# Nanobody variants against a U2A'/phosphoprotein 32 family A C-terminal domain-containing protein

Target sequence: MLESLEGIEENPKLRVLDISNNKVSSLKGLGGLKELEEVWASYNLIADFGDVEKELKDKENLNTVYFEGNPLQLRGPALYRNKVRLALPQVKQIDATFVRV

Starting nanobody (VHH) sequence: QVQLQESGGGLVQAGGSLRLSCAAAGRTDSIDFMGWFRQAPGKEREFVGTMNLSDDYTYYADSVKGRFIISRDNAKNTVYLQMNSLKPEDTAVYYCAAFEPGRGGRPGKFYWGQGTQVTVSS

Here is the predicted structure of the unmutated complex.
């Protein structure tokens, strides 16, 4: 059961990161992964939209994220998708649903 | 397709305890989380805590951590909220919630109970 992303930056060409169903609470360690297209992080312990923005906003190829099942969503379901869109304006899909223009 | 019914609310003095129950009925096999929210008069509904039904892992709001405990029975159709060391600021309508994840292009869905009143007198 993963709690940390330490060591993940050793794969700088990674396009798809799948860390679903772990106990990750921080996205620290993704800075060098400039080719990320998809982050699948459902069912973790990610709670801070500032962390999401800080680590992923500069991933210009990022188009798909899964964050459902994290405190990001569970603590505030009504605003969750809007907050993800604000943090990651480049994404076209959040969870199972495309972002509407 | 999922119905949630809360029970166990009431009036209690500060420092006291209550246990709330939430019974889930209907198509419950796709529910991944169950948990609790509350709404005090004049305030927005706020998160209390949740349980991941696959591994029983619980996550709590800071304001209740250490005082409230979420549990469930072996049938996994009922979750409980044990509320200890109650304070007047815990007074609210408590709502059970259940989360069904999205799939096949459909968004995830939250189901809500009708709420049960908890009043903590000083």
């Amino acid at each position: 059961m993963l709690e940390s992303l330490e060591g993940i930056e050793e794969n700088p060409k990674l396009r798809v990161l799948d860390i679903s169903n772990n106990k990750v609470s921080s996205l620290k360690g993704l800075g060098g992964l400039k080719e990320l297209e998809e982050v699948w992080a459902s069912y973790n312990l990610i709670a801070d939209f500032g962390d999401v923005e800080k680590e992923l906003k500069d991933k210009e190829n990022l188009n798909t994220v899964y964050f459902e099942g994290n405190p990001l969503q569970l603590r505030g379901p009504a605003l969750y998708r809007n907050k993800v869109r604000l943090a990651l304006p480049q994404v076209k899909q959040i969870d199972a649903t495309f972002v509407r223009v | 397709q999922v119905q949630l019914q809360e029970s166990g609310g009431g009036l209690v003095q500060a420092g006291g305890s209550l246990r709330l129950s939430c019974a889930a009925a209907g198509r419950t096999d796709s529910i991944d989380f169950m948990g609790w929210f509350r709404q005090a008069p004049g305030k927005e509904r706020e998160f209390v805590g949740t349980m991941n039904l696959s591994d029983d892992y619980t996550y709590y709001a800071d304001s209740v951590k250490g005082r409230f405990i979420i549990s469930r029975d072996n049938a996994k159709n009922t979750v409980y909220l044990q509320m200890n060391s109650l304070k007047p600021e815990d007074t609210a309508v408590y709502y059970c919630a259940a989360f069904e994840p999205g799939r096949g292009g459909r968004p995830g869905k939250f189901y809500w109970g009708q709420g049960t009143q908890v009043t903590v007198s000083s």

The target is an opisthokont U2A'/phosphoprotein 32 family A C-terminal domain-containing protein, possibly a single domain of it. Its site combines helical residues (P71, Q73, L74, R75, P77, R81) with loop residues (M1, N21 to K23, Y43 to L45, A47, E68, G69, A96, T97).

All structures and binding outcomes here are predictions, with no experimental measurement behind them. Numbering is sequential along each chain and follows no antibody scheme. Target residues are identified as such; all others are the binder's. Each variant is built on and compared with the current lead, initially the starting nanobody.

## CDR1 and CDR3 around target Y43 and Q73

Variant 1 combines D32->E, R103->M and G105->S. D32 hydrogen-bonds to and packs against target Y43, while R103 grazes target A96 and G105 grazes target A96 and T97. This binder is predicted to engage the target less tightly than the current lead. E32 and M103 find no stable partner, although P101 now rests on target Y43. The longer glutamate may fit poorly, but its effect is not isolated.

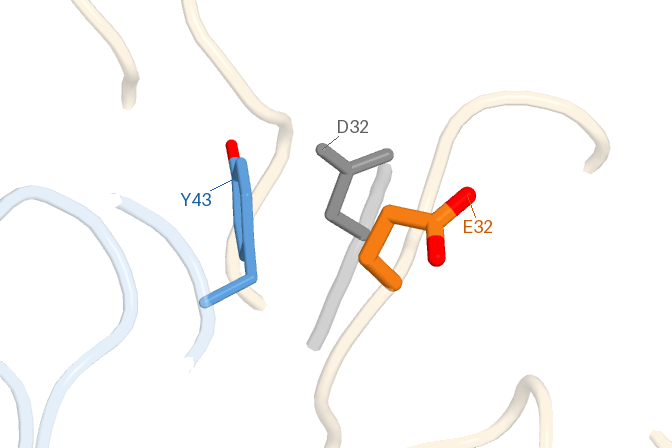
D32->E beside target Y43, with the old side chain gray, the new one orange and target residues blue. The close-ups each come from a single predicted structure, whose polar contacts are dashed; only those that persist from model to model count as bonds in the text.

Variant 2 carries D32->T, F99->Y, P101->I and F110->L. Near D32's partner, target Y43, P101 brushes both that ring and target E68. F99 lies against target E68 and Q73, and F110 covers target Q73, L74 and P77. Swapped in, these mutations severely impair predicted binding. No reliable pose emerges, so any cost of losing the F110 ring or the proline's rigidity is conjecture.

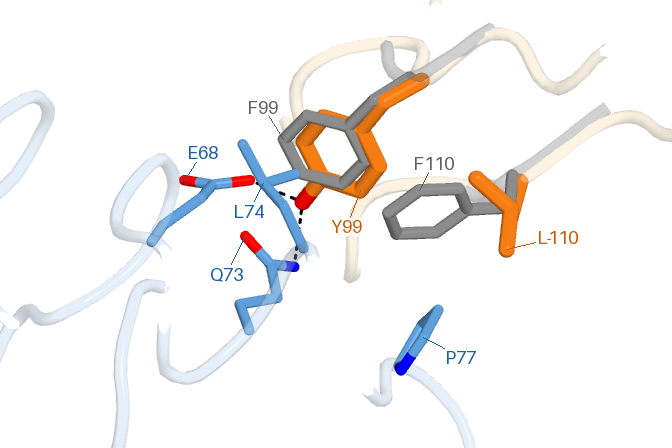
F99->Y and F110->L with target E68, Q73, L74 and P77.

Variant 3 introduces F33->W, F99->N, P101->N and R103->Y. F33 sits against target Y43, G69 and L74, and the other three line the CDR3 face described above. The set appears highly unfavorable to computed binding. The binder cannot be placed with confidence; tryptophan may crowd the site while asparagine removes nonpolar surface.

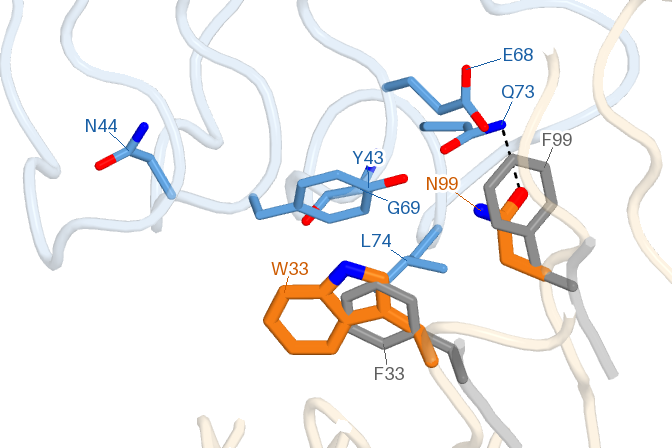
F33->W and F99->N with target Y43, E68, G69, Q73 and L74.

## CDR2 and the neighboring loops

Variant 4 makes D29->S, D32->G, N52->R and F99->Y. D29 and N52 have no lasting contact, whereas D32 engages target Y43 and F99 meets target E68 and Q73. The net effect is to reduce predicted binding. R52 hydrogen-bonds to the backbone of target N22 and Y43, and Y99 to target E68 and Q73. However, G32 leaves target Y43, D55 loses its salt bridge to target K23, and Y59 and F110 slip off target R75 and Q73, respectively. The new bonds apparently fail to offset these losses.

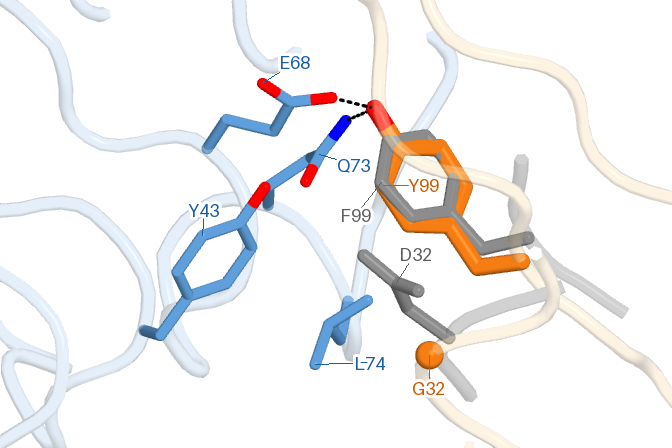
F99->Y and D32->G with target Y43, E68, Q73 and L74.

Variant 5 comprises Y59->W, P101->E, G105->D and R106->I. Y59 rests on target P71 and R75, P101 skims target Y43 and E68, and the other two skim target A96 and T97. It is modelled as a far worse binder than the current lead. Its pose is unresolved, though E101 could bring a repelling charge near target E68.

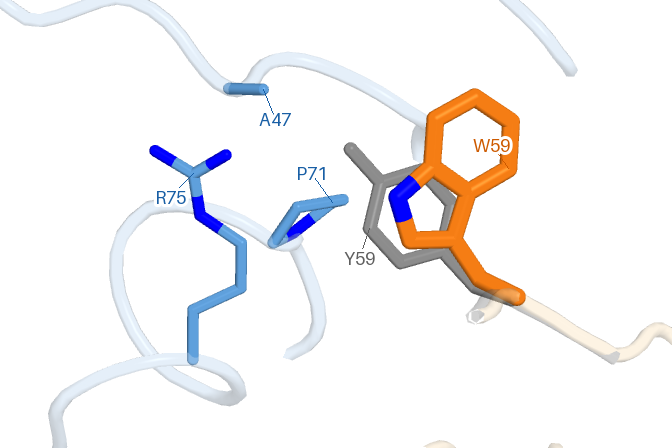
Y59->W, overlaid on the lead's pose, with target A47, P71 and R75.

Variant 6 joins D32->G and F33->D, both facing target Y43, with G105->D near target A96 and T97. Under these mutations, the interface is expected to become much weaker. No dependable pose is found. Burying a carboxylate where F33 meets target L74 would plausibly be costly.

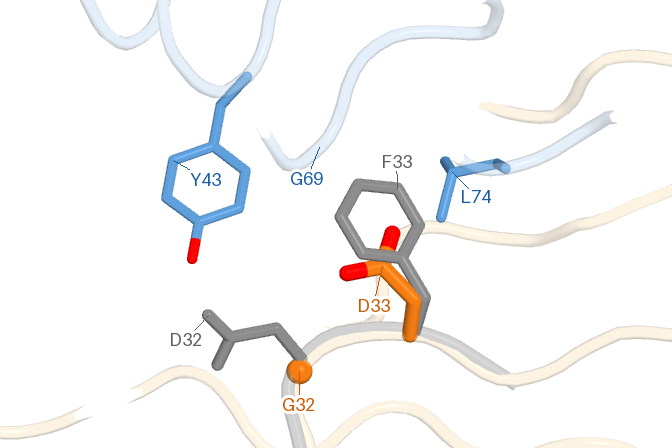
F33->D and D32->G, overlaid on the lead's pose, with target Y43, G69 and L74.

Variant 7 brings together F33->L, N52->R, Y57->V and G104->P. F33 contacts target Y43, G69 and L74, Y57 contacts target K23 and L45, and N52 and G104 are unengaged. This binder is predicted to hold the target more tightly, and it becomes the current lead. L33 and V57 keep their predecessors' partners with less bulk. R52 lies along target N21 and Y43 and bonds to the backbone of target N22 and Y43, as suits a long hydrogen-bond donor. P104 grazes target A96, Y59 gains target L45, and the D55 salt bridge disappears. R52 may contribute, but variant 4 shows that it does not guarantee a gain.

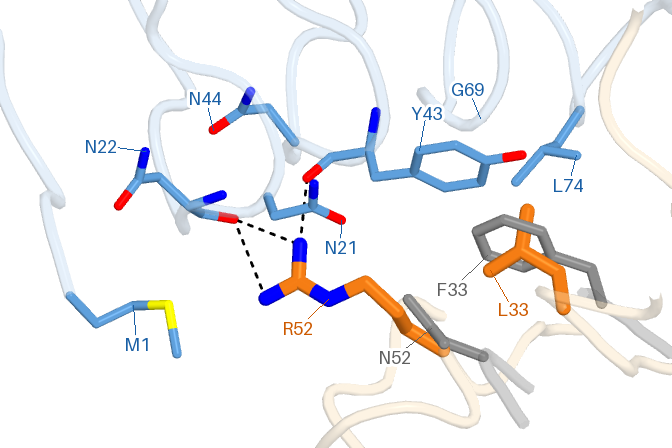
F33->L and N52->R with target N21, N22, Y43, G69 and L74.

## The center of the site around target L74

Variant 8 carries T50->G, T58->I, F99->L and G102->L. T50 abuts target L74, T58 brushes target L45, F99 meets target E68 and Q73, and the G102 backbone bonds to target E68. Placed in the current lead, they sharply impair modelled binding. With no trustworthy pose, a cavity at 50 or crowding at 102 remain only possibilities.

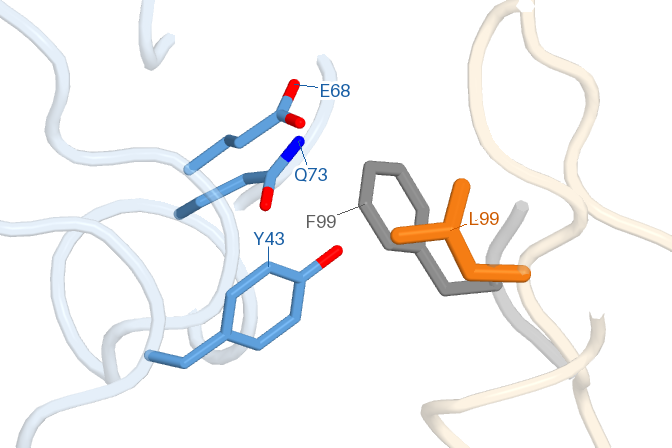
F99->L, overlaid on the lead's pose, with target Y43, E68 and Q73.

Variant 9 pairs L33->N with F99->L. L33 touches target Y43, G69 and L74, and F99 touches target E68 and Q73. The pair appears favorable to predicted binding and is carried forward. N33 retains only target L74, while L99 packs against target Q73 and L74. Framework F37 gains target R75, and Y59 shifts from target L45 to A47. Smaller side chains may let the binder settle against the helix. Leucine at 99 is thus tolerated here, which points toward the other mutations in variant 8.

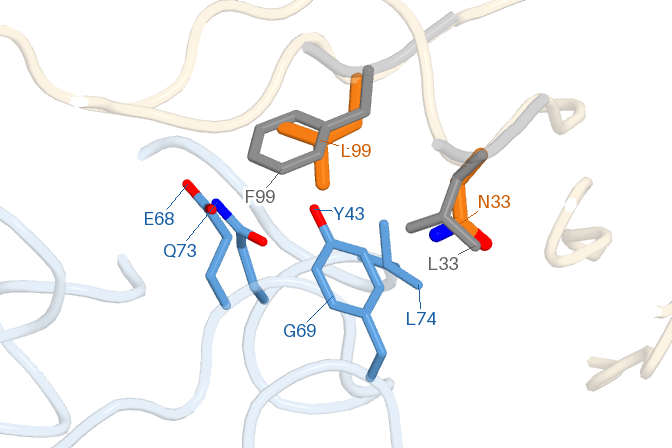
F99->L and L33->N with target Y43, E68, G69, Q73 and L74.

Variant 10 makes Y59->R, L99->S, P104->L and F110->D. Y59 spans target A47, P71 and R75, L99 and F110 share target Q73 and L74, and P104 grazes target A96. Their effect is to reduce computed binding greatly. No credible pose results, perhaps because polar groups replace much of the nonpolar face and R59 would approach target R75.

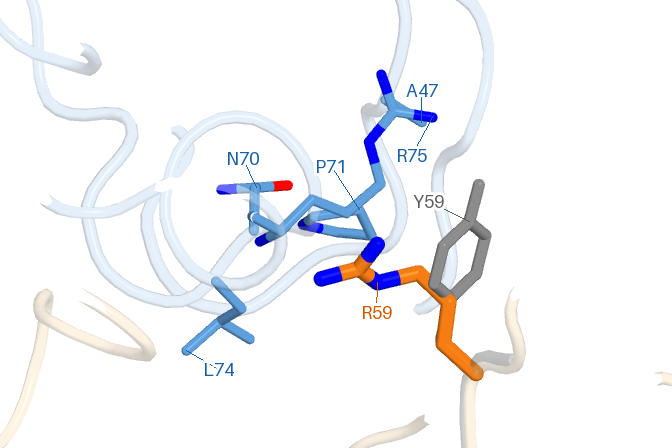
Y59->R, overlaid on the lead's pose, with target A47, P71, L74 and R75.

Variant 11 combines T50->L, Y59->H, P101->R and G108->A. T50 and Y59 contact the target helix at L74 and at P71 and R75, respectively, while P101 and G108 skim target E68. It is predicted to be a much poorer binder than the current lead. Its placement is uncertain and the cause unclear, though leucine may overfill the space at 50.

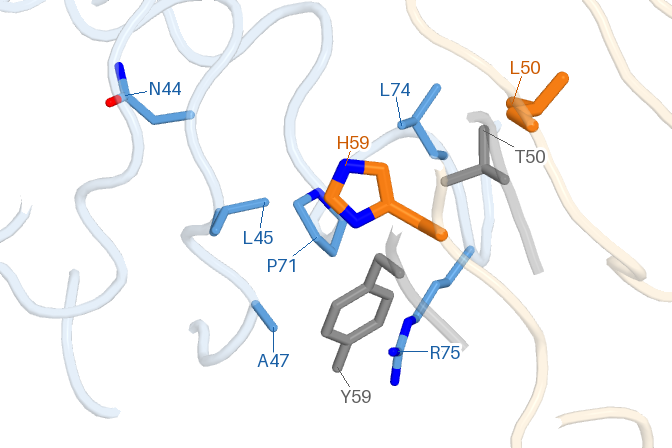
Y59->H and T50->L with target L45, A47, P71, L74 and R75.

Variant 12 introduces L99->Y, R106->K and F110->H. L99 covers target Q73 and L74, F110 covers both plus target P77, and R106 grazes target T97. Under these changes, the modelled interface weakens. Y99 again hydrogen-bonds to target E68 and Q73, but H110 loses target Q73 and K106 disengages. F47 and T50 lift off target L74, and F37 off target P77. As in variant 4, tyrosine's bonds coincide with poorer helix packing, suggesting that the ring displaces its neighbors.

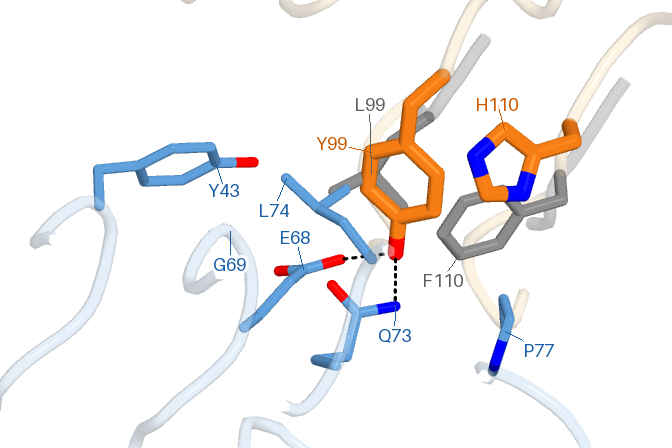
L99->Y and F110->H with target E68, Q73, L74 and P77.

Variant 13 comprises R52->Y, L99->I and F110->S. R52 bonds to the backbone of target N22 and Y43, while L99 and F110 cover target Q73 and L74. This binder is expected to engage far less tightly than the current lead. It has no well-defined pose. Tyrosine probably cannot reproduce arginine's bonds, nor serine the ring's coverage.

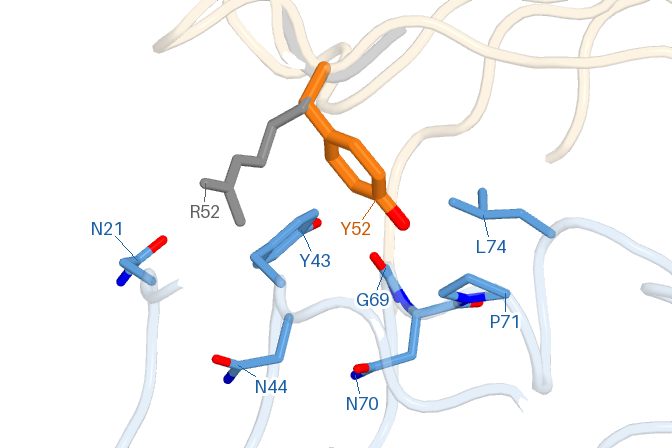
R52->Y, overlaid on the lead's pose, with target N21, Y43, N44 and L74.

## CDR3 from the helix to target T97, with CDR1

Variant 14 carries G102->A, R106->D and F110->M. G102 bonds through its backbone to target E68, R106 brushes target T97, and F110 spans target Q73, L74 and P77. Swapping them in strongly impairs predicted binding. A102 preserves the backbone bond, but D106 is unengaged, M110 keeps only target P77, and F37 loses target R75. Flexible methionine seems a poor substitute for a flat ring, though the other mutations may also matter.

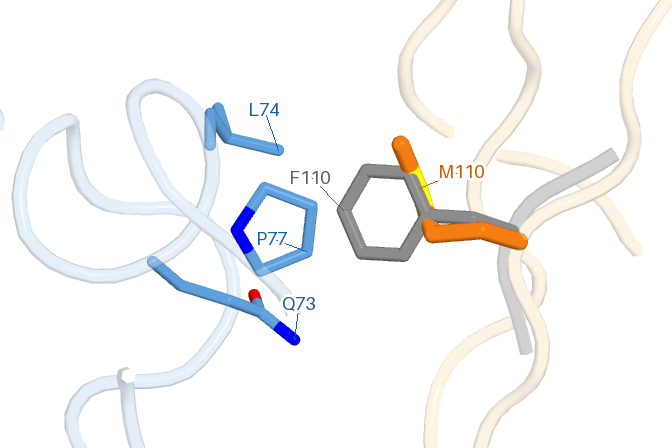
F110->M with target Q73, L74 and P77.

Variant 15 pairs N33->S with L99->S, replacing two residues that contact target L74. The pair appears unfavorable to computed binding. S33 keeps that contact, but S99 only grazes target Q73 and L74. F37 also loses target P77, and F110 loses target Q73. Serine is probably too small to fill position 99.

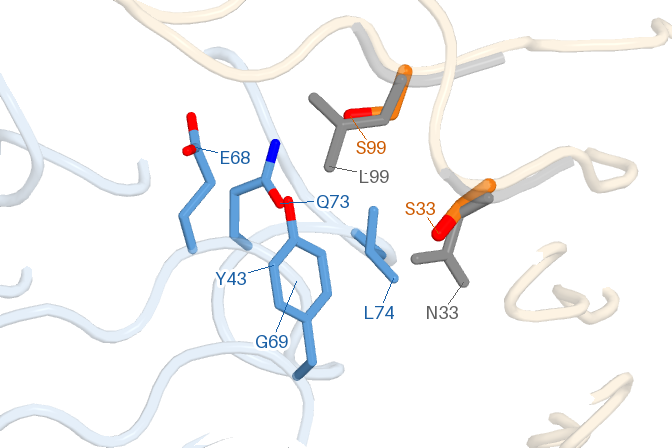
L99->S and N33->S with target Y43, E68, Q73 and L74.

Variant 16 makes R52->N, L99->P, G105->P and P107->E. R52 engages target N22 and Y43, L99 target Q73 and L74, G105 lightly target A96 and T97, and P107 target T97. Together they greatly reduce predicted binding. No convincing pose is obtained; relocating prolines may distort CDR3, and asparagine lacks arginine's reach.

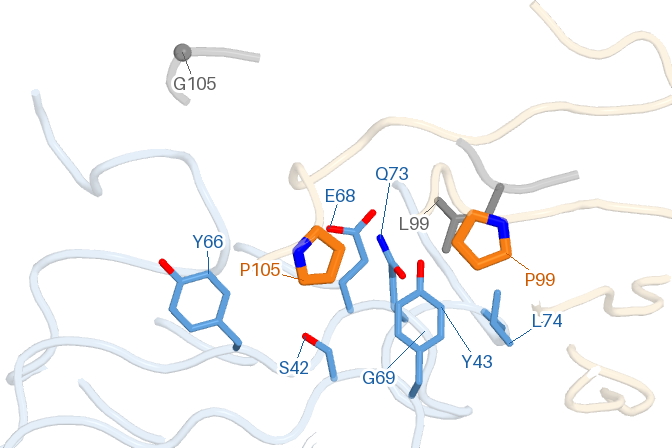
L99->P and G105->P with target Y43, E68, Q73 and L74.

Variant 17 combines D29->S, D32->G and G105->S. D29 has no stable partner, D32 hydrogen-bonds to target Y43, and G105 skims target A96 and T97. It is predicted to be a better binder and replaces the current lead. G32 merely brushes target Y43 and neither serine makes lasting contact, but the R103 and R106 backbones now bond to target T97. The gain may reflect a reshaped CDR3. All three mutations occur earlier in variants predicted to bind less well, so context evidently matters.

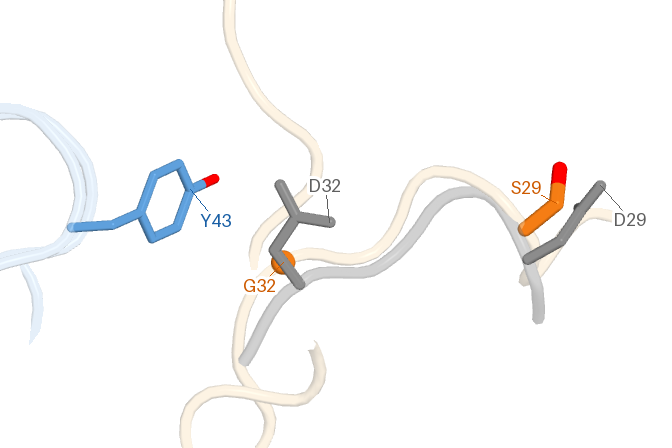
D32->G and D29->S with target Y43.

## The resulting interface

Variant 17 is the best design overall, with a confidently modelled interface and far better predicted binding than the start. Its net mutations are D29->S, D32->G, F33->N, N52->R, Y57->V, F99->L, G104->P and G105->S.

Final sequence: QVQLQESGGGLVQAGGSLRLSCAAAGRTSSIGNMGWFRQAPGKEREFVGTMRLSDDVTYYADSVKGRFIISRDNAKNTVYLQMNSLKPEDTAVYYCAALEPGRPSRPGKFYWGQGTQVTVSS

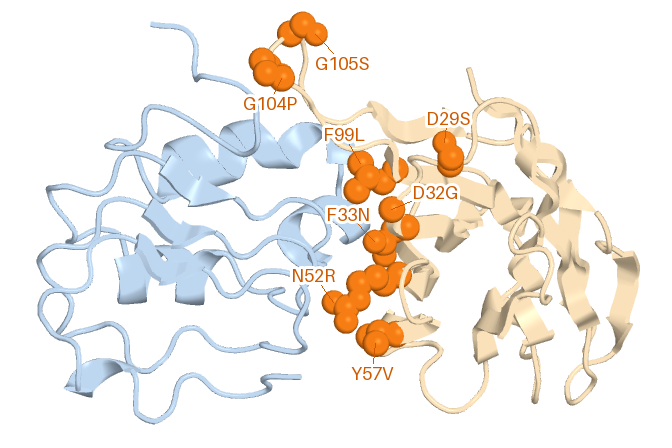
The whole final complex, with the target pale blue, the binder pale orange and side chains that differ from the start as orange spheres.

The predictions favor close, largely nonpolar coverage of the target helix from P71 to P77. Aromatic F37, F47, Y59 and F110 supply most of it, with compact N33 and T50 and a medium-sized leucine at 99 around target L74. At the edges, they favor arginine at 52 reaching the backbone of target N22 and Y43, valine at 57 on target L45, and P107 against target R81 and T97. CDR3 adds backbone bonds from G102 to target E68 and from R103 and R106 to target T97. The D32 hydrogen bond and D55 salt bridge appear dispensable.

The predictions disfavor replacing F110 or Y59, tyrosine or serine at 99, and tryptophan or aspartate at 33, although each is seen only alongside other mutations. More generally, they argue against gaining hydrogen bonds at the expense of packing on the helix.